Designing a minibinder against the UPF0147 protein QT00_C0002G0402

The target is QT00_C0002G0402, a protein of the UPF0147 family, with this sequence: MCMQLVNNMEMDEINRLLDEINEDRTVPRNIRNLVQEAKNNLNGKQELPVRINSAISILDEVSNDSNIPIYSRTQIWNIVSMLEVMNERAKV

The site is a helical surface with both nonpolar and charged side chains. The binder, a helical miniprotein of 93 residues, starts as: PPSEEEEEEIERLLDAVIRVFDRIFSLLRELKRRIRRDPDDEDARRTYVELVERFQRLAKALQAAAKSRDPDAMEPLLREAEELERDAAEALR

All structures and outcomes here come from computational prediction, not experiment. Every mutation is made in the binder, and each mutant is compared with the baseline, the best design up to that point.

1. Does predicted affinity rise or fall with lysine 32 to histidine, arginine 45 to proline and phenylalanine 55 to tyrosine? Lys32 and Arg45 form salt bridges with target Glu84 and Glu88, and Phe55 rests on target Trp77. It falls sharply, and no reliable bound structure emerges. Proline may disrupt the second helix, but the mutations cannot be judged separately.

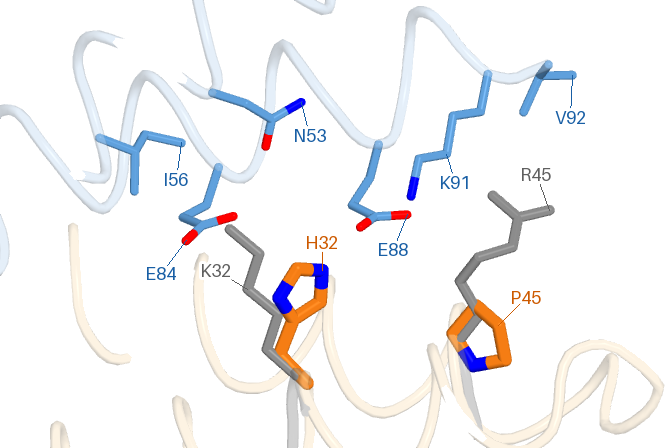
Lysine 32 to histidine and arginine 45 to proline, laid onto the earlier pose near target Glu84 and Glu88, with old side chains gray, new ones orange and target residues blue. Dashes in these pictures mark polar contacts in a single prediction; the text follows the consensus of the predictions, so the two can differ.

2. How does arginine 45 to glutamate compare with the baseline, where the arginine pairs with target Glu88? It falls short in predicted affinity. Glu45 puts a negative charge beside Glu88, probably turning attraction into repulsion, and binder Arg29 loses its hydrogen bond to target Asn64.

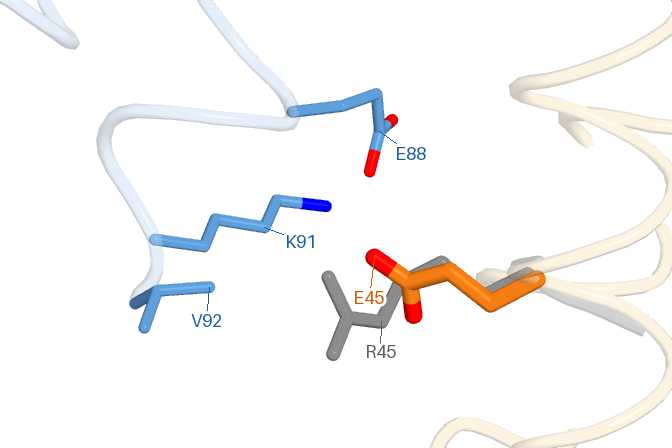
Arginine 45 to glutamate, with target Glu88, Lys91 and Val92.

3. Would binding suffer with arginine 45 to lysine, glutamate 53 to glutamine and glutamine 56 to asparagine? Arg45 pairs with target Glu88, Glu53 meets target Val85 and Arg89, and Gln56 hydrogen-bonds to target Asn78 while touching Ser81 and Met82. Yes, predicted binding suffers badly. Lys45 and Gln53 make no lasting contact, and Asn56 only leans on Asn78. The combined loss of polar links probably outweighs a new salt bridge from binder Asp22 to target Arg73.

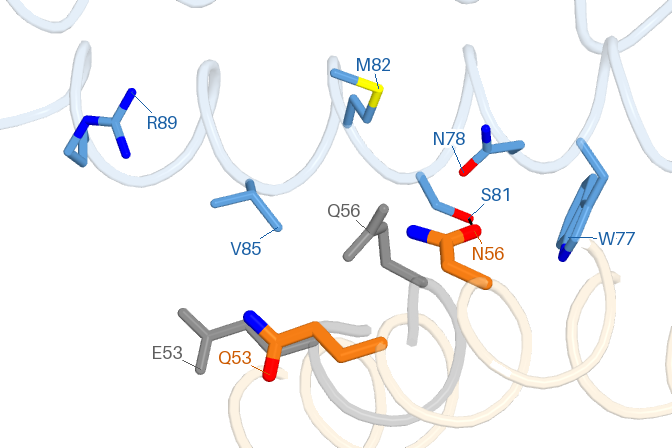
Glutamine 56 to asparagine and glutamate 53 to glutamine, with target Asn78, Ser81, Met82, Val85 and Arg89.

4. Is affinity gained or lost with arginine 36 to valine, at a position that only grazes target Asn53? Neither, to judge by the prediction. Val36 has no stable contact with the target, and there was apparently little to lose. The baseline stays.

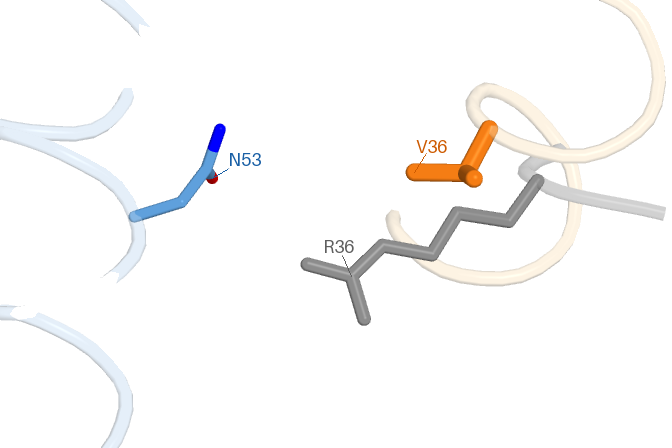
Arginine 36 to valine, with target Asn53.

5. How does glutamine 63 to leucine measure up? The glutamine lies against target Tyr71, Thr74, Gln75 and Asn78, hydrogen-bonding to the last. The mutant outperforms the baseline in predicted affinity and replaces it. Leu63 gives up Asn78 but keeps the other neighbors. A nonpolar side chain may suit the tyrosine ring and threonine methyl group well enough to repay the lost bond.

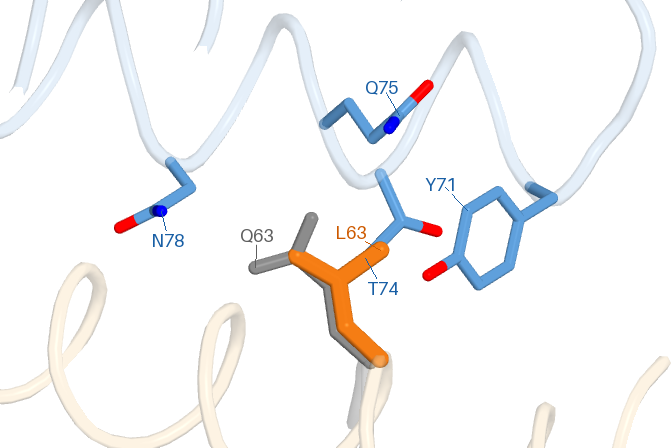
Glutamine 63 to leucine, with target Tyr71, Thr74, Gln75 and Asn78.

6. Would phenylalanine 21 to arginine, phenylalanine 25 to leucine and leucine 63 to isoleucine hurt binding? Both phenylalanines touch target Trp77, Phe25 also reaches target Asp60 and Val80, and Leu63 covers target Tyr71, Thr74 and Gln75. Yes, the prediction is far poorer and offers no trustworthy complex. Removing the rings beside Trp77 is a plausible cause, though this mutant isolates nothing.

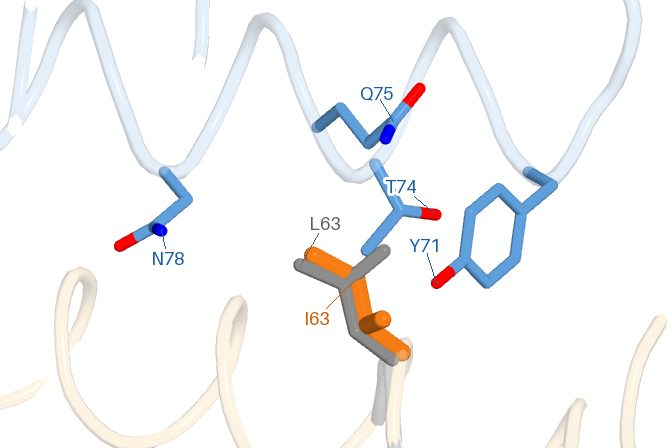
Leucine 63 to isoleucine, laid onto the earlier pose, with target Tyr71, Thr74 and Gln75.

7. Does glutamine 56 to valine gain or lose affinity, given that the glutamine bonds to target Asn78 and touches Ser81 and Met82? It is predicted to lose a great deal. Val56 still meets Ser81 and Met82, but its short, branched side chain cannot hydrogen-bond. Binder Phe25, Arg45 and Tyr48 also lose contacts, suggesting that the glutamine helps seat the whole interface.

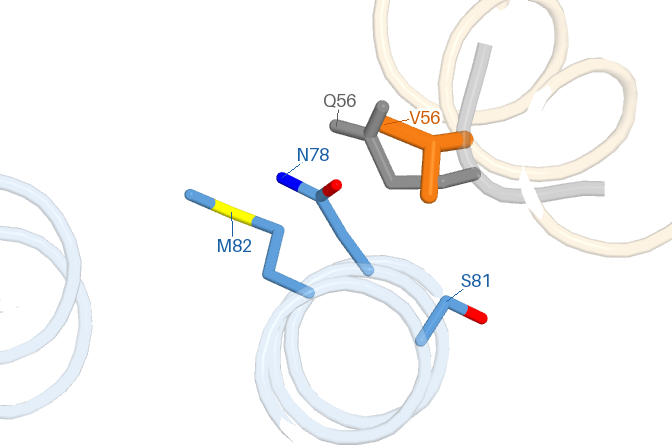
Glutamine 56 to valine, with target Asn78, Ser81 and Met82.

8. Where does glutamate 53 to arginine stand against the baseline, whose glutamate rests on target Val85 and pairs with Arg89? It stands far below in computed affinity. Arg53 hardly reaches Val85, and binder Phe25 and Arg29 lose their contacts with target Asp60. Repulsion from Arg89 may be shifting the binder.

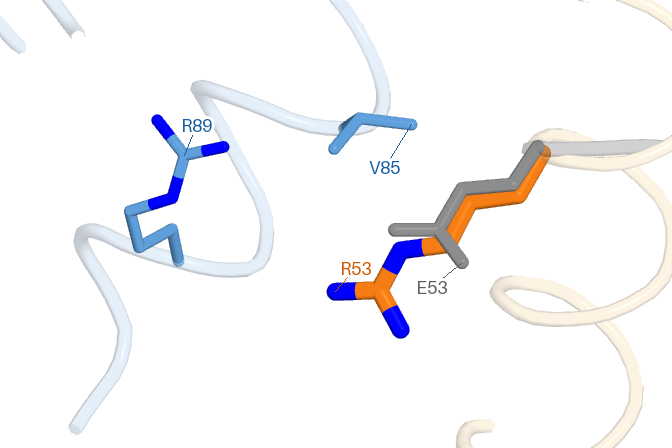
Glutamate 53 to arginine, with target Val85 and Arg89.

9. If alanine 59, which sits against target Asn78, becomes glutamine, would binding suffer? Yes, severely in the model. Gln59 touches target Thr74, Trp77 and Asn78 and hydrogen-bonds to Ser81 and the Asn78 backbone. However, binder Gln56 loses its bond to Asn78, and Phe25 and Arg45 lose contacts too. The larger residue seems to crowd a closely fitted spot, winning contacts at the expense of others.

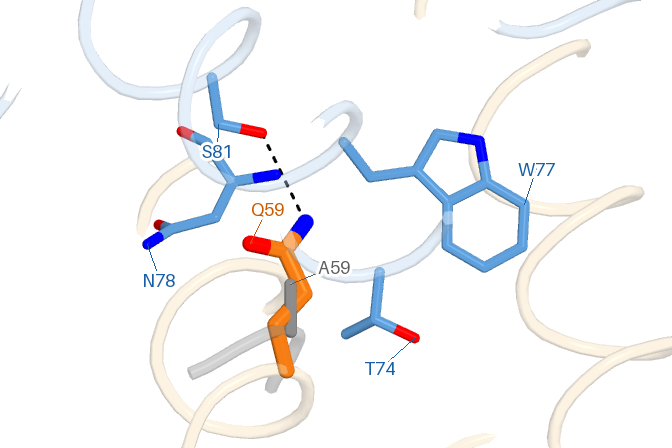
Alanine 59 to glutamine, with target Thr74, Trp77, Asn78 and Ser81.

10. Does phenylalanine 21 to arginine alone raise or lower affinity, with the original ring lying on target Trp77? It lowers predicted affinity drastically, leaving no dependable binding arrangement. A charged side chain probably fits poorly in the nonpolar cluster around Trp77. This mutation could account for mutant 6 by itself, so the other mutations there remain unjudged.

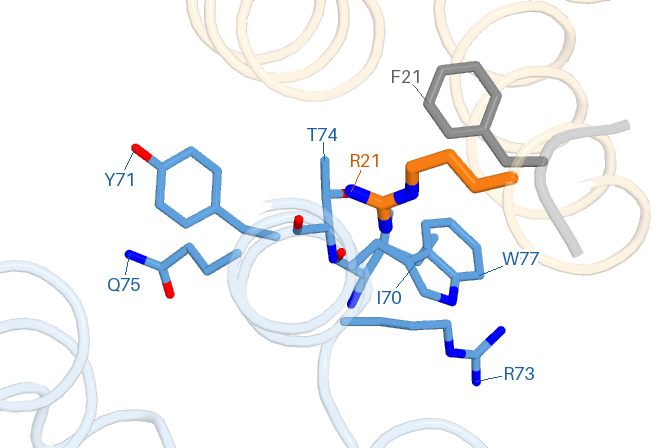
Phenylalanine 21 to arginine, laid onto the earlier pose, with target Ile70, Arg73, Thr74 and Trp77.

11. How does tyrosine 48 to alanine compare? The tyrosine hydrogen-bonds to target Glu84 and lies against Glu88. The mutant falls far short in the prediction, and its placement on the target is uncertain. Alanine lacks both the hydroxyl and the ring, and either loss could matter.

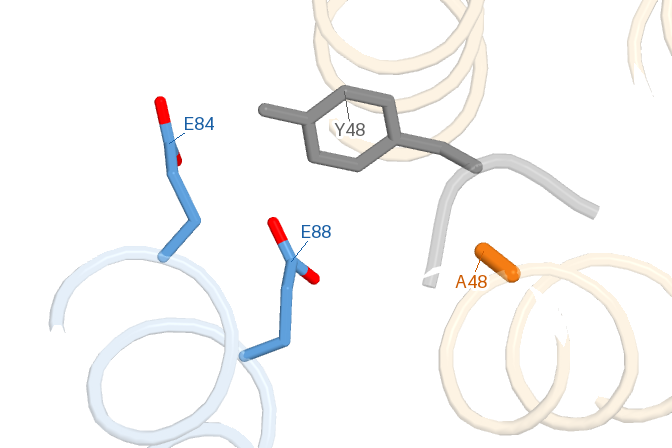
Tyrosine 48 to alanine, with target Glu84 and Glu88.

12. Would phenylalanine 55 to aspartate, at another position facing target Trp77, weaken binding? Yes, predicted binding is much weaker, with no credible docked structure. Aspartate likely leaves a gap and buries a charge. The tyrosine in mutant 1 also added polarity here, although it came with other mutations.

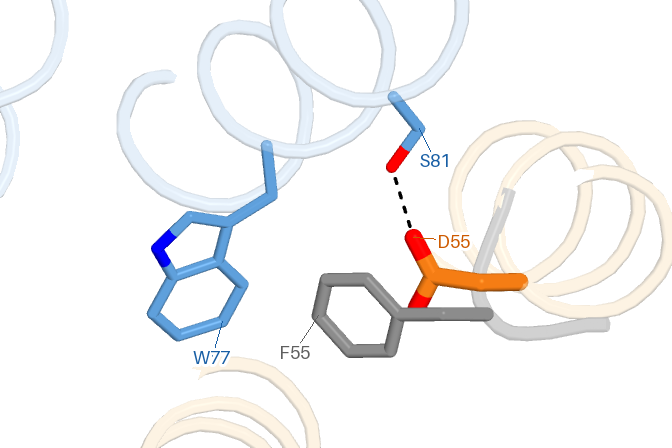
Phenylalanine 55 to aspartate, with target Trp77 and Ser81.

13. What happens to affinity with isoleucine 18 to lysine, arginine 29 to lysine and alanine 59 to glycine? Ile18 touches target Ile70 and Trp77, Arg29 pairs with target Asp60, and Ala59 meets target Asn78. Predicted affinity drops steeply, and the complex cannot be modelled with confidence. Lys18 brings charge to a nonpolar patch and glycine can loosen a helix, but neither is isolated.

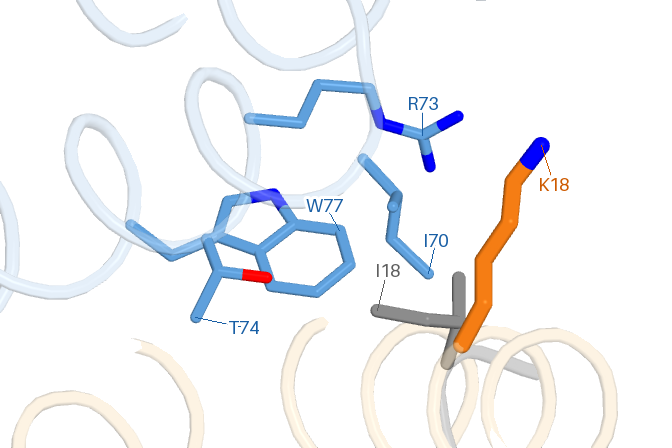
Isoleucine 18 to lysine, with target Ile70, Arg73, Thr74 and Trp77.

14. How does arginine 29 to lysine fare alone, where the arginine forms a salt bridge with target Asp60? It far outperforms the baseline in predicted affinity and takes its place. Lys29 keeps the same bridge, so the contacts do not explain the gain. The setback in mutant 13 now points to Lys18, Gly59 or both.

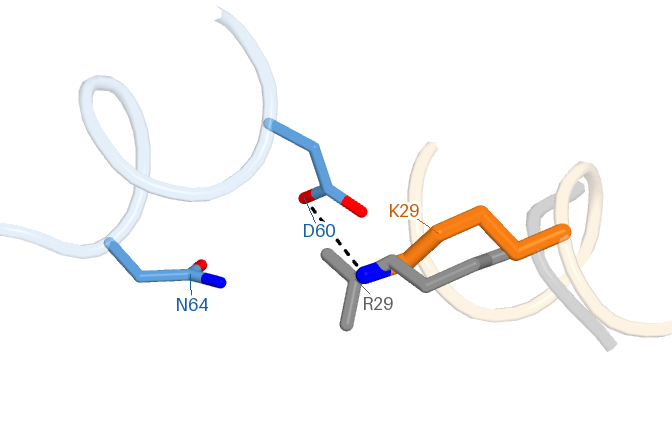
Arginine 29 to lysine, with target Asp60 and Asn64.

15. Would glutamate 75 to lysine cost any binding? This third-helix residue has no persistent contact with the target. No, predicted binding holds steady, and the baseline is unchanged. Lys75 also stays clear of the target, which likely explains why the charge reversal is tolerated.

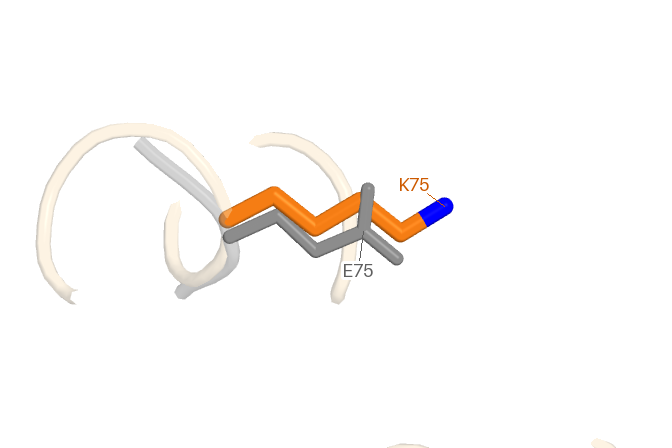
Glutamate 75 to lysine, with no target residue near enough to draw.

16. Is there a gain or a loss from valine 52 to glutamate, glutamate 53 to glutamine and leucine 63 to serine? Val52 touches target Ser81 and Val85, Glu53 meets target Val85 and Arg89, and Leu63 lies on target Tyr71, Thr74 and Gln75. Neither is predicted, so the baseline stays. Glu52 hydrogen-bonds to Ser81, Ser63 bonds to Thr74, and Gln53 keeps Val85 but drops the salt bridge. Binder Gln56 trades its Asn78 bond for a backbone hydrogen bond with Ser81, and Arg45 regains its bridge to target Glu88. Gains and losses may cancel.

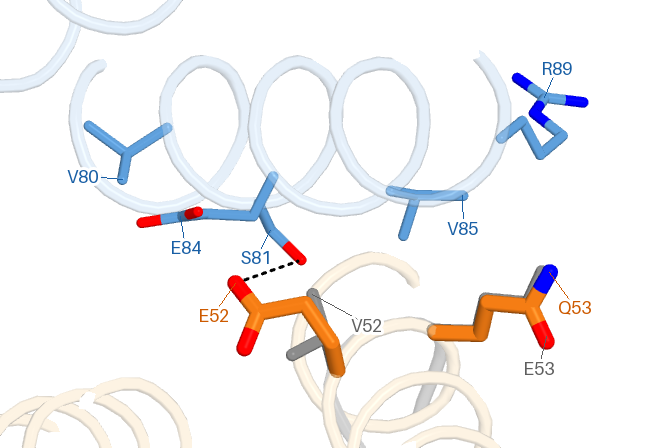
Valine 52 to glutamate and glutamate 53 to glutamine, with target Ser81, Glu84, Val85 and Arg89.

17. How do aspartate 22 to alanine, lysine 60 to valine and alanine 66 to methionine compare with the baseline? Asp22 pairs with target Arg73 and touches Trp77, while Lys60 and Ala66 only brush target Asn78 and Tyr71, respectively. The mutant does better in predicted affinity and becomes the baseline. Ala22 keeps Trp77 without the salt bridge, Val60 remains marginal, and Met66 settles against target Tyr71 and Thr74. Extra nonpolar contact may help, but the credit belongs to the set.

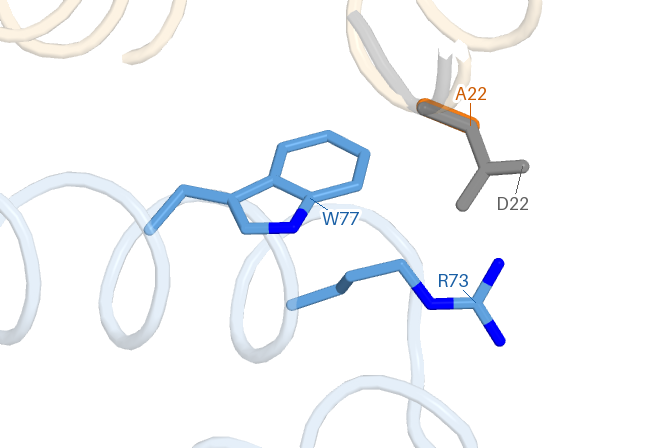
Aspartate 22 to alanine, with target Arg73 and Trp77.

The best design overall is mutant 17, which carries Ala22, Lys29, Val60, Leu63 and Met66. Its modelled interface is confident, and its predicted binding is far better than at the start.

Its sequence is: PPSEEEEEEIERLLDAVIRVFARIFSLLKELKRRIRRDPDDEDARRTYVELVERFQRLAVALLAAMKSRDPDAMEPLLREAEELERDAAEALR

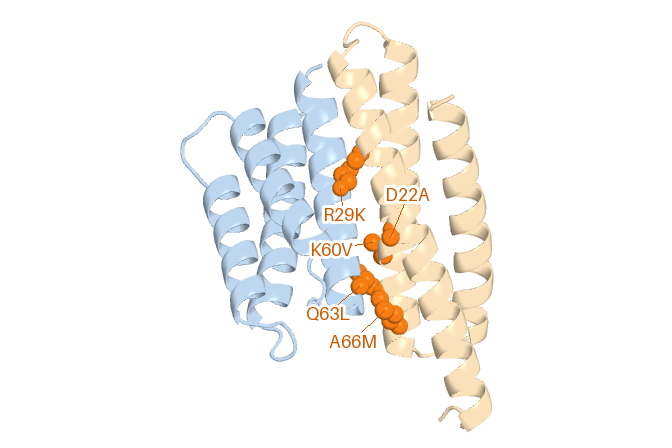
The final complex, with the target pale blue, the binder pale orange and side chains that differ from the start as orange spheres.

What, then, does this target want from a binder? The predictions favor a nonpolar cluster around target Trp77, supplied by binder Ile18, Phe21, Phe25 and Phe55, with the best evidence for Phe21 and Phe55. Near target Asn78, they favor a small alanine at binder position 59 and a hydrogen-bonding glutamine at 56. Against target Tyr71 and Thr74, Leu63 is preferred to glutamine, and Met66 appears in a favorable combination.

Around this core, the predictions favor complementary polar partners: binder Lys29 for target Asp60, Tyr48 for Glu84, Arg45 for Glu88 and Glu53 for Arg89, although neutral Gln53 is tolerated in one combination. Binder Lys32 also pairs with Glu84 but is never tested alone. The predictions argue against charges at binder positions 21 and 55, like charges facing target Glu88 or Arg89, extra bulk at binder position 59, and shortening Tyr48 or Gln56.